# Mutational analysis of a nanobody designed against Csm2

The target was the CRISPR system Cms protein Csm2 from Halocatena, with the sequence: MTTLTPEQVRKIDNTGERLGKRFAENDVSTSQLRKVFGEIKRAENEFKFEDDTEQAKQTLFLIKPHLAYAAARKEEMQDVKDEISRFMDLVVGDCSDEDMEIFFRIMEATVAYHSYYTEVGVEN

The starting nanobody, numbered sequentially rather than by an antibody scheme, was: QVQLQESGGGLVQPGGSLRLSCAASGSIDDFYSLGWYRQAPGKQRELVAAIFVDIIIRYADSVKGRFTISRDNAKNTVYLQMNSLKPEDTAVYYCTAEGWGSRARYWGQGTQVTVSS

All structures and outcomes described here were predicted rather than measured, and real binding may differ.

(1) Together, D30S, I56M and R58Y were predicted to be very harmful to binding. Ser30 in CDR1 gave up a salt bridge to target Arg18. In CDR2, Tyr58 made no stable contact, whereas Arg58 had paired with target Asp99, lain against Leu90 and hydrogen-bonded to its backbone. Met56 added contact with target Phe87, but the binder's Gly99 and Gly101 lost backbone hydrogen bonds. The missing charge pairs plausibly contributed, and the starting design remained the parent.

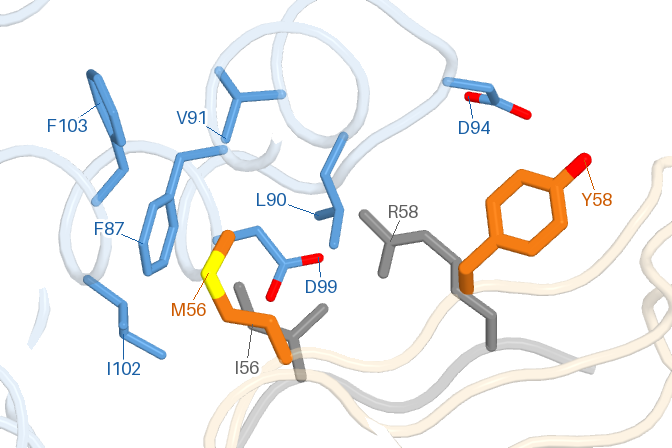
I56M and R58Y near target Phe87, Leu90 and Asp99, with old side chains in gray, new ones in orange and target residues in blue. In every panel, a dashed line is a polar contact in that particular model; the text goes by what most predictions agree on, which may be fewer bonds.

(2) The modelled effect of G99R with R103G on binding was positive, and this variant became the parent. In CDR3, the backbone hydrogen bond to target Arg86 passed from position 99 to Gly101. Arg99 and Gly103 only grazed that arginine, much as Arg103 had grazed target Asp82. The benefit may therefore have come from a repositioned loop, although neither mutation could be credited separately.

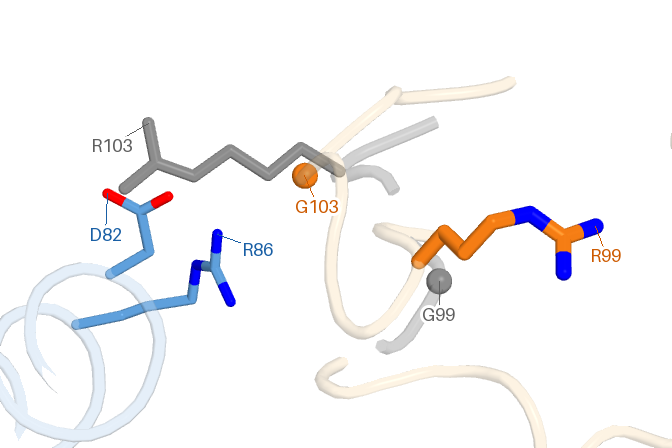
R103G and G99R beside target Asp82 and Arg86.

(3) As a result of I55V and R58K, predicted affinity was neither gained nor lost, and the parent was kept. The smaller Val55 retained target Gln8, Lys11 and Ile102 but released Ile12, while the binder's Val53 reached target Ile106. Lys58 preserved the salt bridge to target Asp99 and hydrogen-bonded to the backbone of Asp94 instead of Leu90, suggesting that another long cation could serve here. The bond from binder Gly101 to target Arg86 disappeared.

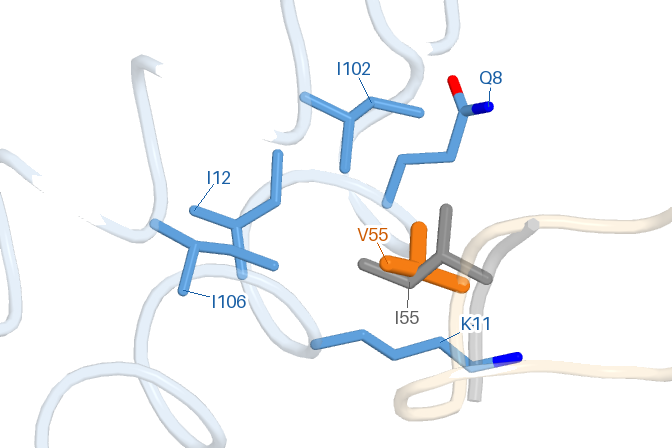
I55V among target Gln8, Lys11, Ile12, Ile102 and Ile106.

(4) For D29W, R58W and G103Q, the prediction was much worse binding. Trp29 gained a backbone hydrogen bond to target Arg18, and Gln103 settled against target Arg86, which lost its bond to binder Gly101. Trp58 replaced none of the arginine's contacts with target Leu90 and Asp99. As in the first variant, an uncharged ring at position 58 was a likely liability, although it was not tested alone.

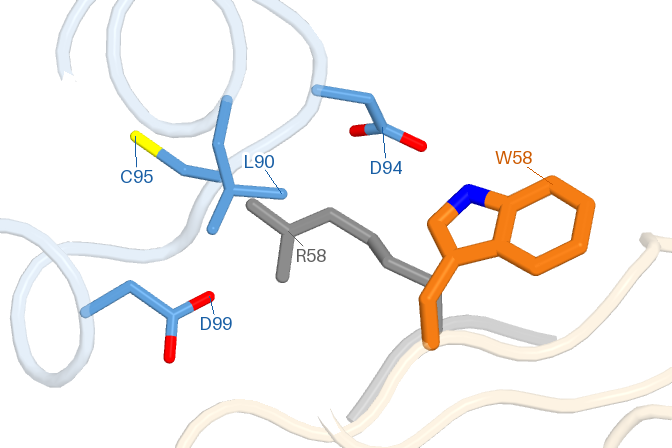
R58W near target Leu90, Asp94, Cys95 and Asp99.

(5) The F52Y variant was expected to bind about as tightly as the parent and was not carried forward. Either ring at this CDR2 position rested against target Leu90. The added hydroxyl found no partner on the target, so the shared aromatic surface appeared to be what mattered.

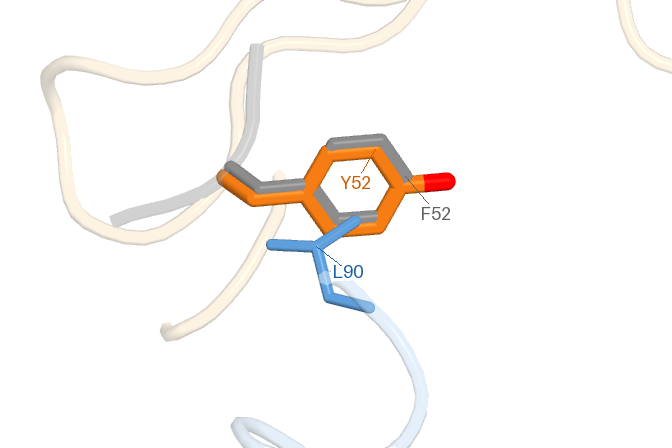
F52Y beside target Leu90.

(6) W100N was computed to be harmful to binding. Trp100 in CDR3 had spanned target Thr15, Arg18, Leu19 and Glu83, whereas the small, polar asparagine reached only Glu83. Elsewhere, target Leu90 gained contact with binder Tyr32 and lost it with binder Ile56. The result suggested that this helical surface favored a broad ring able to cover it.

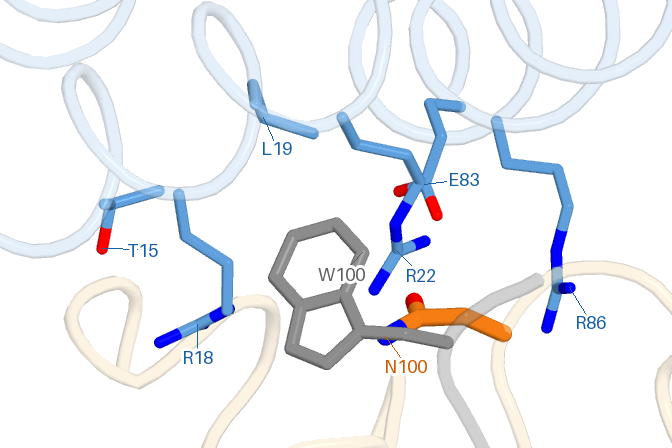
W100N with target Thr15, Arg18, Leu19 and Glu83.

(7) The predicted effect of R58H with E98W on binding was strongly negative. In the parent, Arg58 had formed a salt bridge with target Asp99, and Glu98 in CDR3 with target Arg86. A mostly neutral histidine and an uncharged tryptophan would be poor substitutes in those pairs. The variant could not be placed reliably on the target, so this reading rested on the parent's contacts.

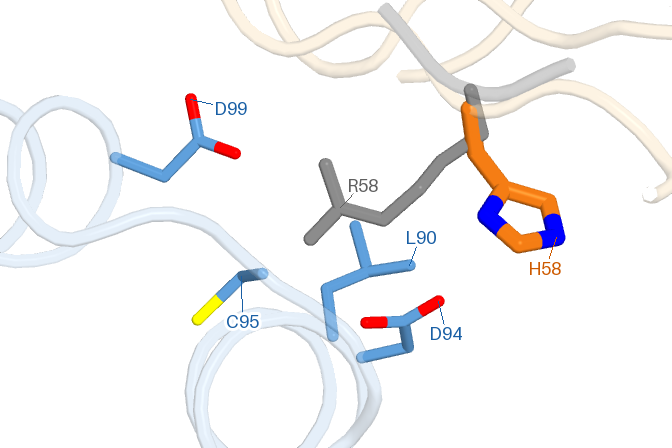
R58H near target Leu90, Asp94 and Asp99.

(8) With F52Y, I55V and R99G, modelled affinity stayed about the same, and the parent was retained. Tyr52 still lay against target Leu90, and position 99 still only brushed target Arg86. As in variant 3, Val55 released target Ile12, binder Val53 gained target Ile106, and binder Gly101 lost its hydrogen bond to Arg86. These changes may have offset one another.

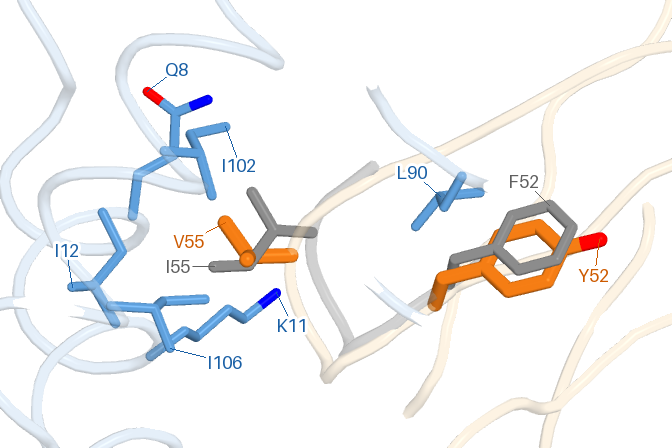
I55V and F52Y with target Lys11, Ile12, Leu90, Ile102 and Ile106.

(9) For R58I, the expectation was worse binding. Isoleucine only skimmed target Leu90 and Asp94, and its side chain could supply neither the salt bridge to Asp99 nor the hydrogen bond to the Leu90 backbone. This variant isolated position 58 and suggested that hydrophobic bulk was no substitute for arginine's reach and charge.

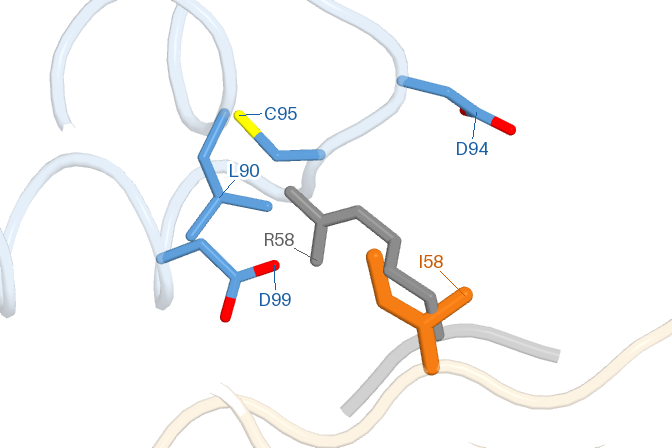
R58I beside target Leu90, Asp94 and Asp99.

(10) The variant carrying W100K, G101E and S102Q was predicted to bind far less tightly than the parent. No dependable complex emerged. The mutations removed the ring covering target Thr15, Arg18, Leu19 and Glu83, and replaced the glycine whose backbone bonded to target Glu83 and Arg86; Ser102 had made little contact. Lost packing, reduced loop flexibility and repulsion between binder Glu101 and target Glu83 were all possible causes.

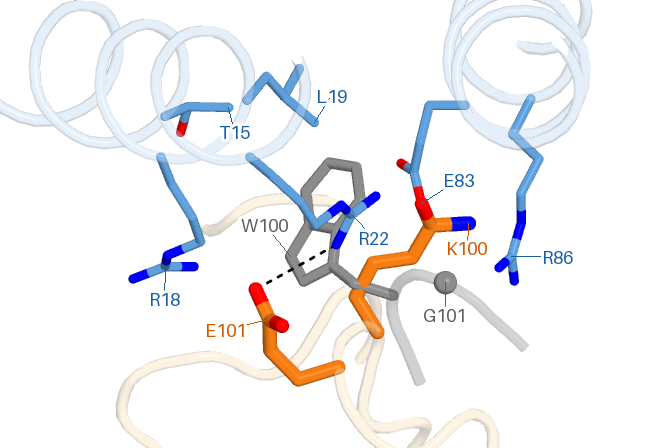
W100K and G101E near target Arg18, Leu19, Glu83 and Arg86.

(11) On its own, I55V was beneficial for predicted binding, and this variant became the parent. Valine again kept target Gln8, Lys11 and Ile102 while releasing Ile12, and binder Val53 gained target Ile106. The shorter side chain perhaps let CDR2 seat more closely. Unlike in variants 3 and 8, binder Gly101 kept its bond to target Arg86, which might explain why those combinations had shown no benefit.

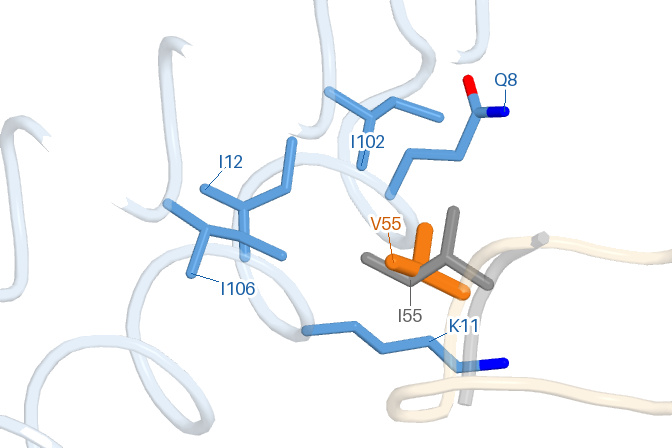
I55V with target Gln8, Lys11, Ile12, Ile102 and Ile106.

(12) The computed effect of V55F on binding was strongly negative. Val55 had fitted among target Gln8, Lys11 and Ile102, whereas the phenylalanine variant had no reliable bound arrangement. Since valine had also outperformed isoleucine, the site was probably too confined for a rigid ring, however hydrophobic.

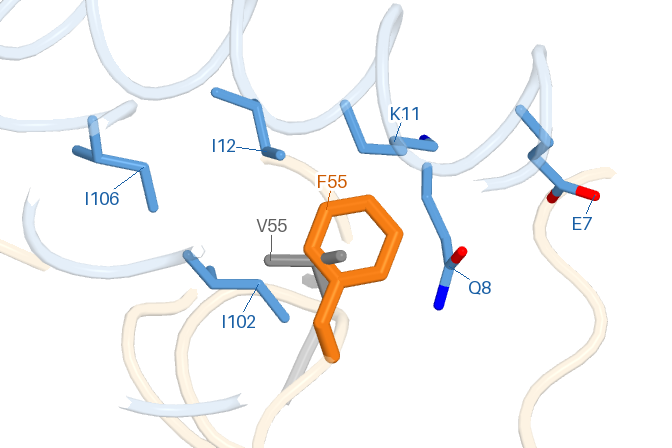
V55F among target Glu7, Gln8, Lys11, Ile12 and Ile102.

(13) As a result of D54N, I56F and R58P, much predicted affinity was lost, and the binder's placement became uncertain. In the parent, Asp54 had paired with target Lys11 and Arg58 with target Asp99, while Ile56 lay against target Phe87, Leu90, Asp99 and Ile102. Removing both charges, enlarging position 56 or constraining the backbone with proline could each have disrupted CDR2.

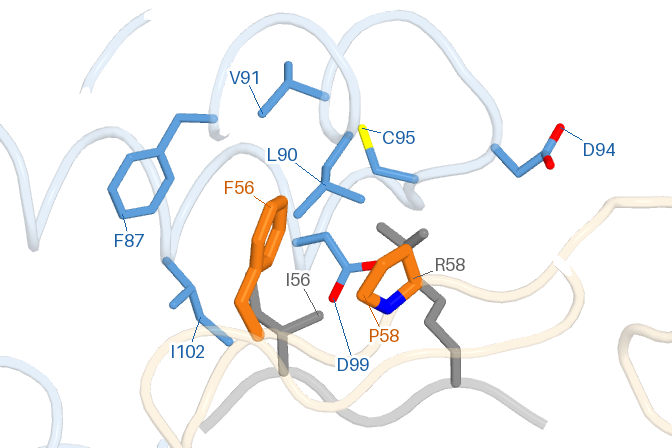
I56F and R58P near target Phe87, Leu90, Asp99 and Ile102.

(14) For Y32W, D54H and I56K, the prediction was far weaker binding, with no trustworthy complex to inspect. Tyr32 in CDR1 had rested on target Arg86 and hydrogen-bonded to its backbone, and tryptophan may have crowded that site. His54 removed the negative charge facing target Lys11, while Lys56 brought a charge to a largely hydrophobic patch. Their contributions could not be separated.

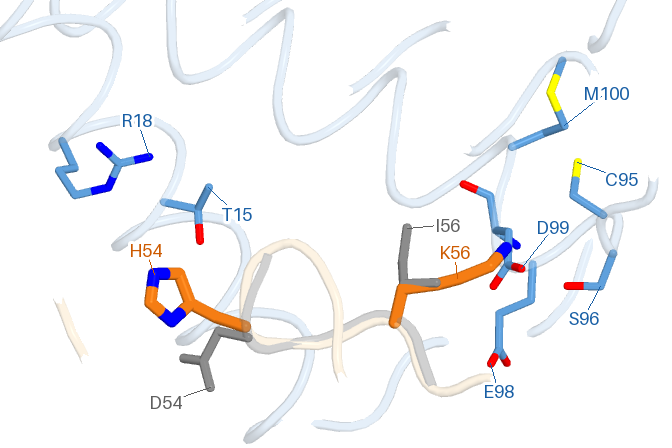
I56K and D54H, laid onto the parent's pose, with target Thr15, Arg18, Cys95 and Asp99.

(15) The variant combining Y32F, V53G and W100Y was expected to bind more tightly than the parent, which it replaced. Phe32 lost the hydrogen bond to target Arg86 but extended its packing from that residue to Phe87 and Leu90. Gly53 kept a backbone hydrogen bond to target Thr15 while giving up Phe87 and Ile106. Tyr100 retained target Arg18 and Glu83 and exchanged Thr15 and Leu19 for Phe87. Binder Ile56 withdrew from target Phe87, Leu90 and Asp99. Aromatic packing around Phe87 may have outweighed these losses, but no single mutation was isolated.

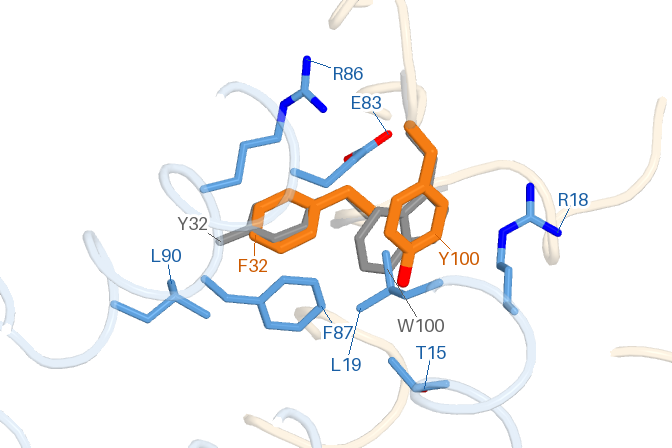
W100Y and Y32F with target Arg18, Glu83, Arg86, Phe87 and Leu90.

(16) Together, V55R, R99A and G103P were very harmful to modelled binding and left no well-defined complex. Val55 had been nestled among target Gln8, Lys11, Ile12 and Ile102, where arginine would probably meet both crowding and repulsion from the lysine. Binder Arg99 and Gly103 had only marginal contact with target Arg86, although replacing them, particularly with proline, could have reshaped CDR3.

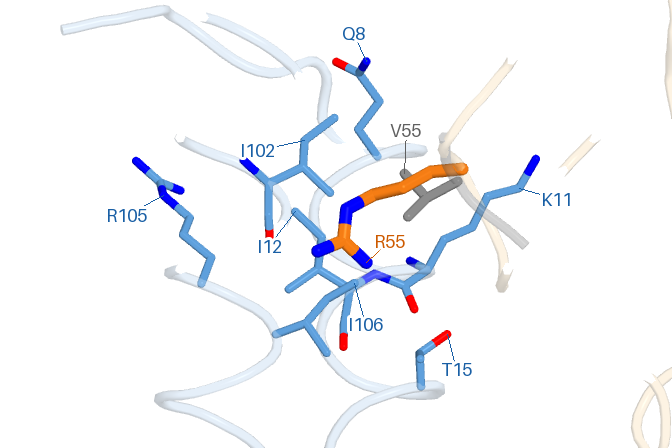
V55R, laid onto the parent's pose, among target Gln8, Lys11, Ile12, Ile102 and Arg105.

(17) The predicted effect of D29K on binding was neutral, and the parent was kept. Asp29 in CDR1 had made a backbone hydrogen bond to target Arg18, which Lys29 merely brushed. Tolerance of a charge reversal suggested that this side chain lay at the periphery of the interface.

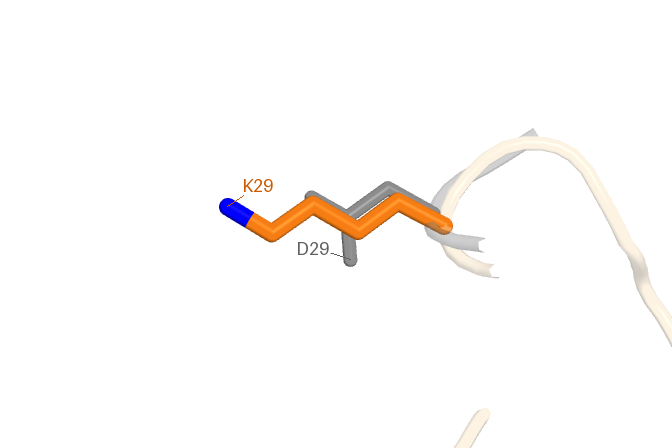
D29K, with no target residue close enough to be drawn.

(18) With D29N and Y100H, computed affinity was neither gained nor lost, and neither mutation was adopted. Asn29 lay against target Arg18 and hydrogen-bonded to it, replacing the earlier backbone bond, while binder Asp30 lost its salt bridge to that arginine. His100 gave up target Arg18 and Phe87 but stayed against Glu83 and added a hydrogen bond to it. The new polar contacts may have balanced the losses.

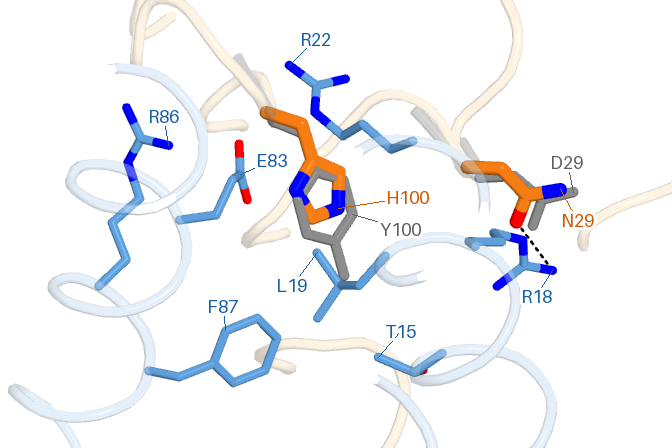
Y100H and D29N near target Arg18, Glu83 and Phe87.

The best design overall was variant 15, which carried Y32F, V53G, I55V, G99R, W100Y and R103G. It was predicted to bind far better than the starting nanobody, through a confidently modelled interface.

Its sequence was: QVQLQESGGGLVQPGGSLRLSCAASGSIDDFFSLGWYRQAPGKQRELVAAIFGDVIIRYADSVKGRFTISRDNAKNTVYLQMNSLKPEDTAVYYCTAERYGSGARYWGQGTQVTVSS

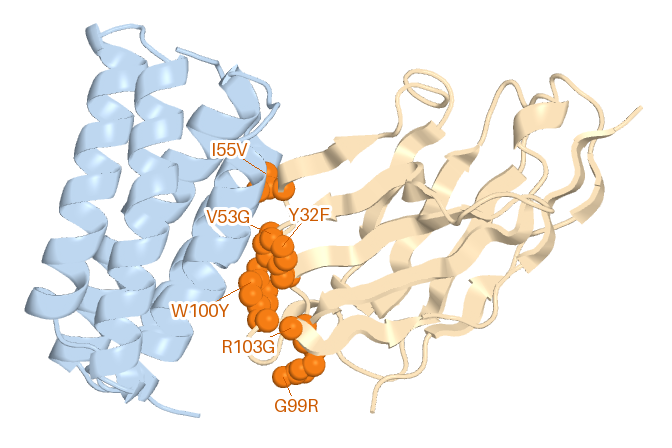
The whole final complex, with the target in pale blue, the binder in pale orange and side chains differing from the start as orange spheres.

Taken together, the predictions favored a binder with aromatic and compact aliphatic contacts supported by complementary charges. Binder Phe32, Phe52 and Tyr100 between them covered target Phe87 and Leu90, with Tyr100 also reaching Arg18 and Glu83. Position 52 accepted tyrosine equally, and position 100 appeared to prefer a ring, with histidine tolerated in combination. Position 55 favored a small, branched valine beside target Lys11 and Ile102, flanked by the binder's Asp54 and Ile56.

The clearest charge preference was for a long cation at binder position 58, facing target Asp99. The best design also paired binder Glu98 with target Arg86 and binder Asp30 with target Arg18, although neither pair was tested alone. Its Gly53 supplied a backbone hydrogen bond to target Thr15, and its Gly101 did so to target Glu83 and Arg86, whereas position 29 was permissive. The predictions disfavored large side chains at 55, uncharged ones at 58 and loss of the ring at 100. Less certainly, because the evidence came from combined mutations, they also argued against removing the acids at 54 and 98, adding bulk or charge at 56, or replacing Gly101.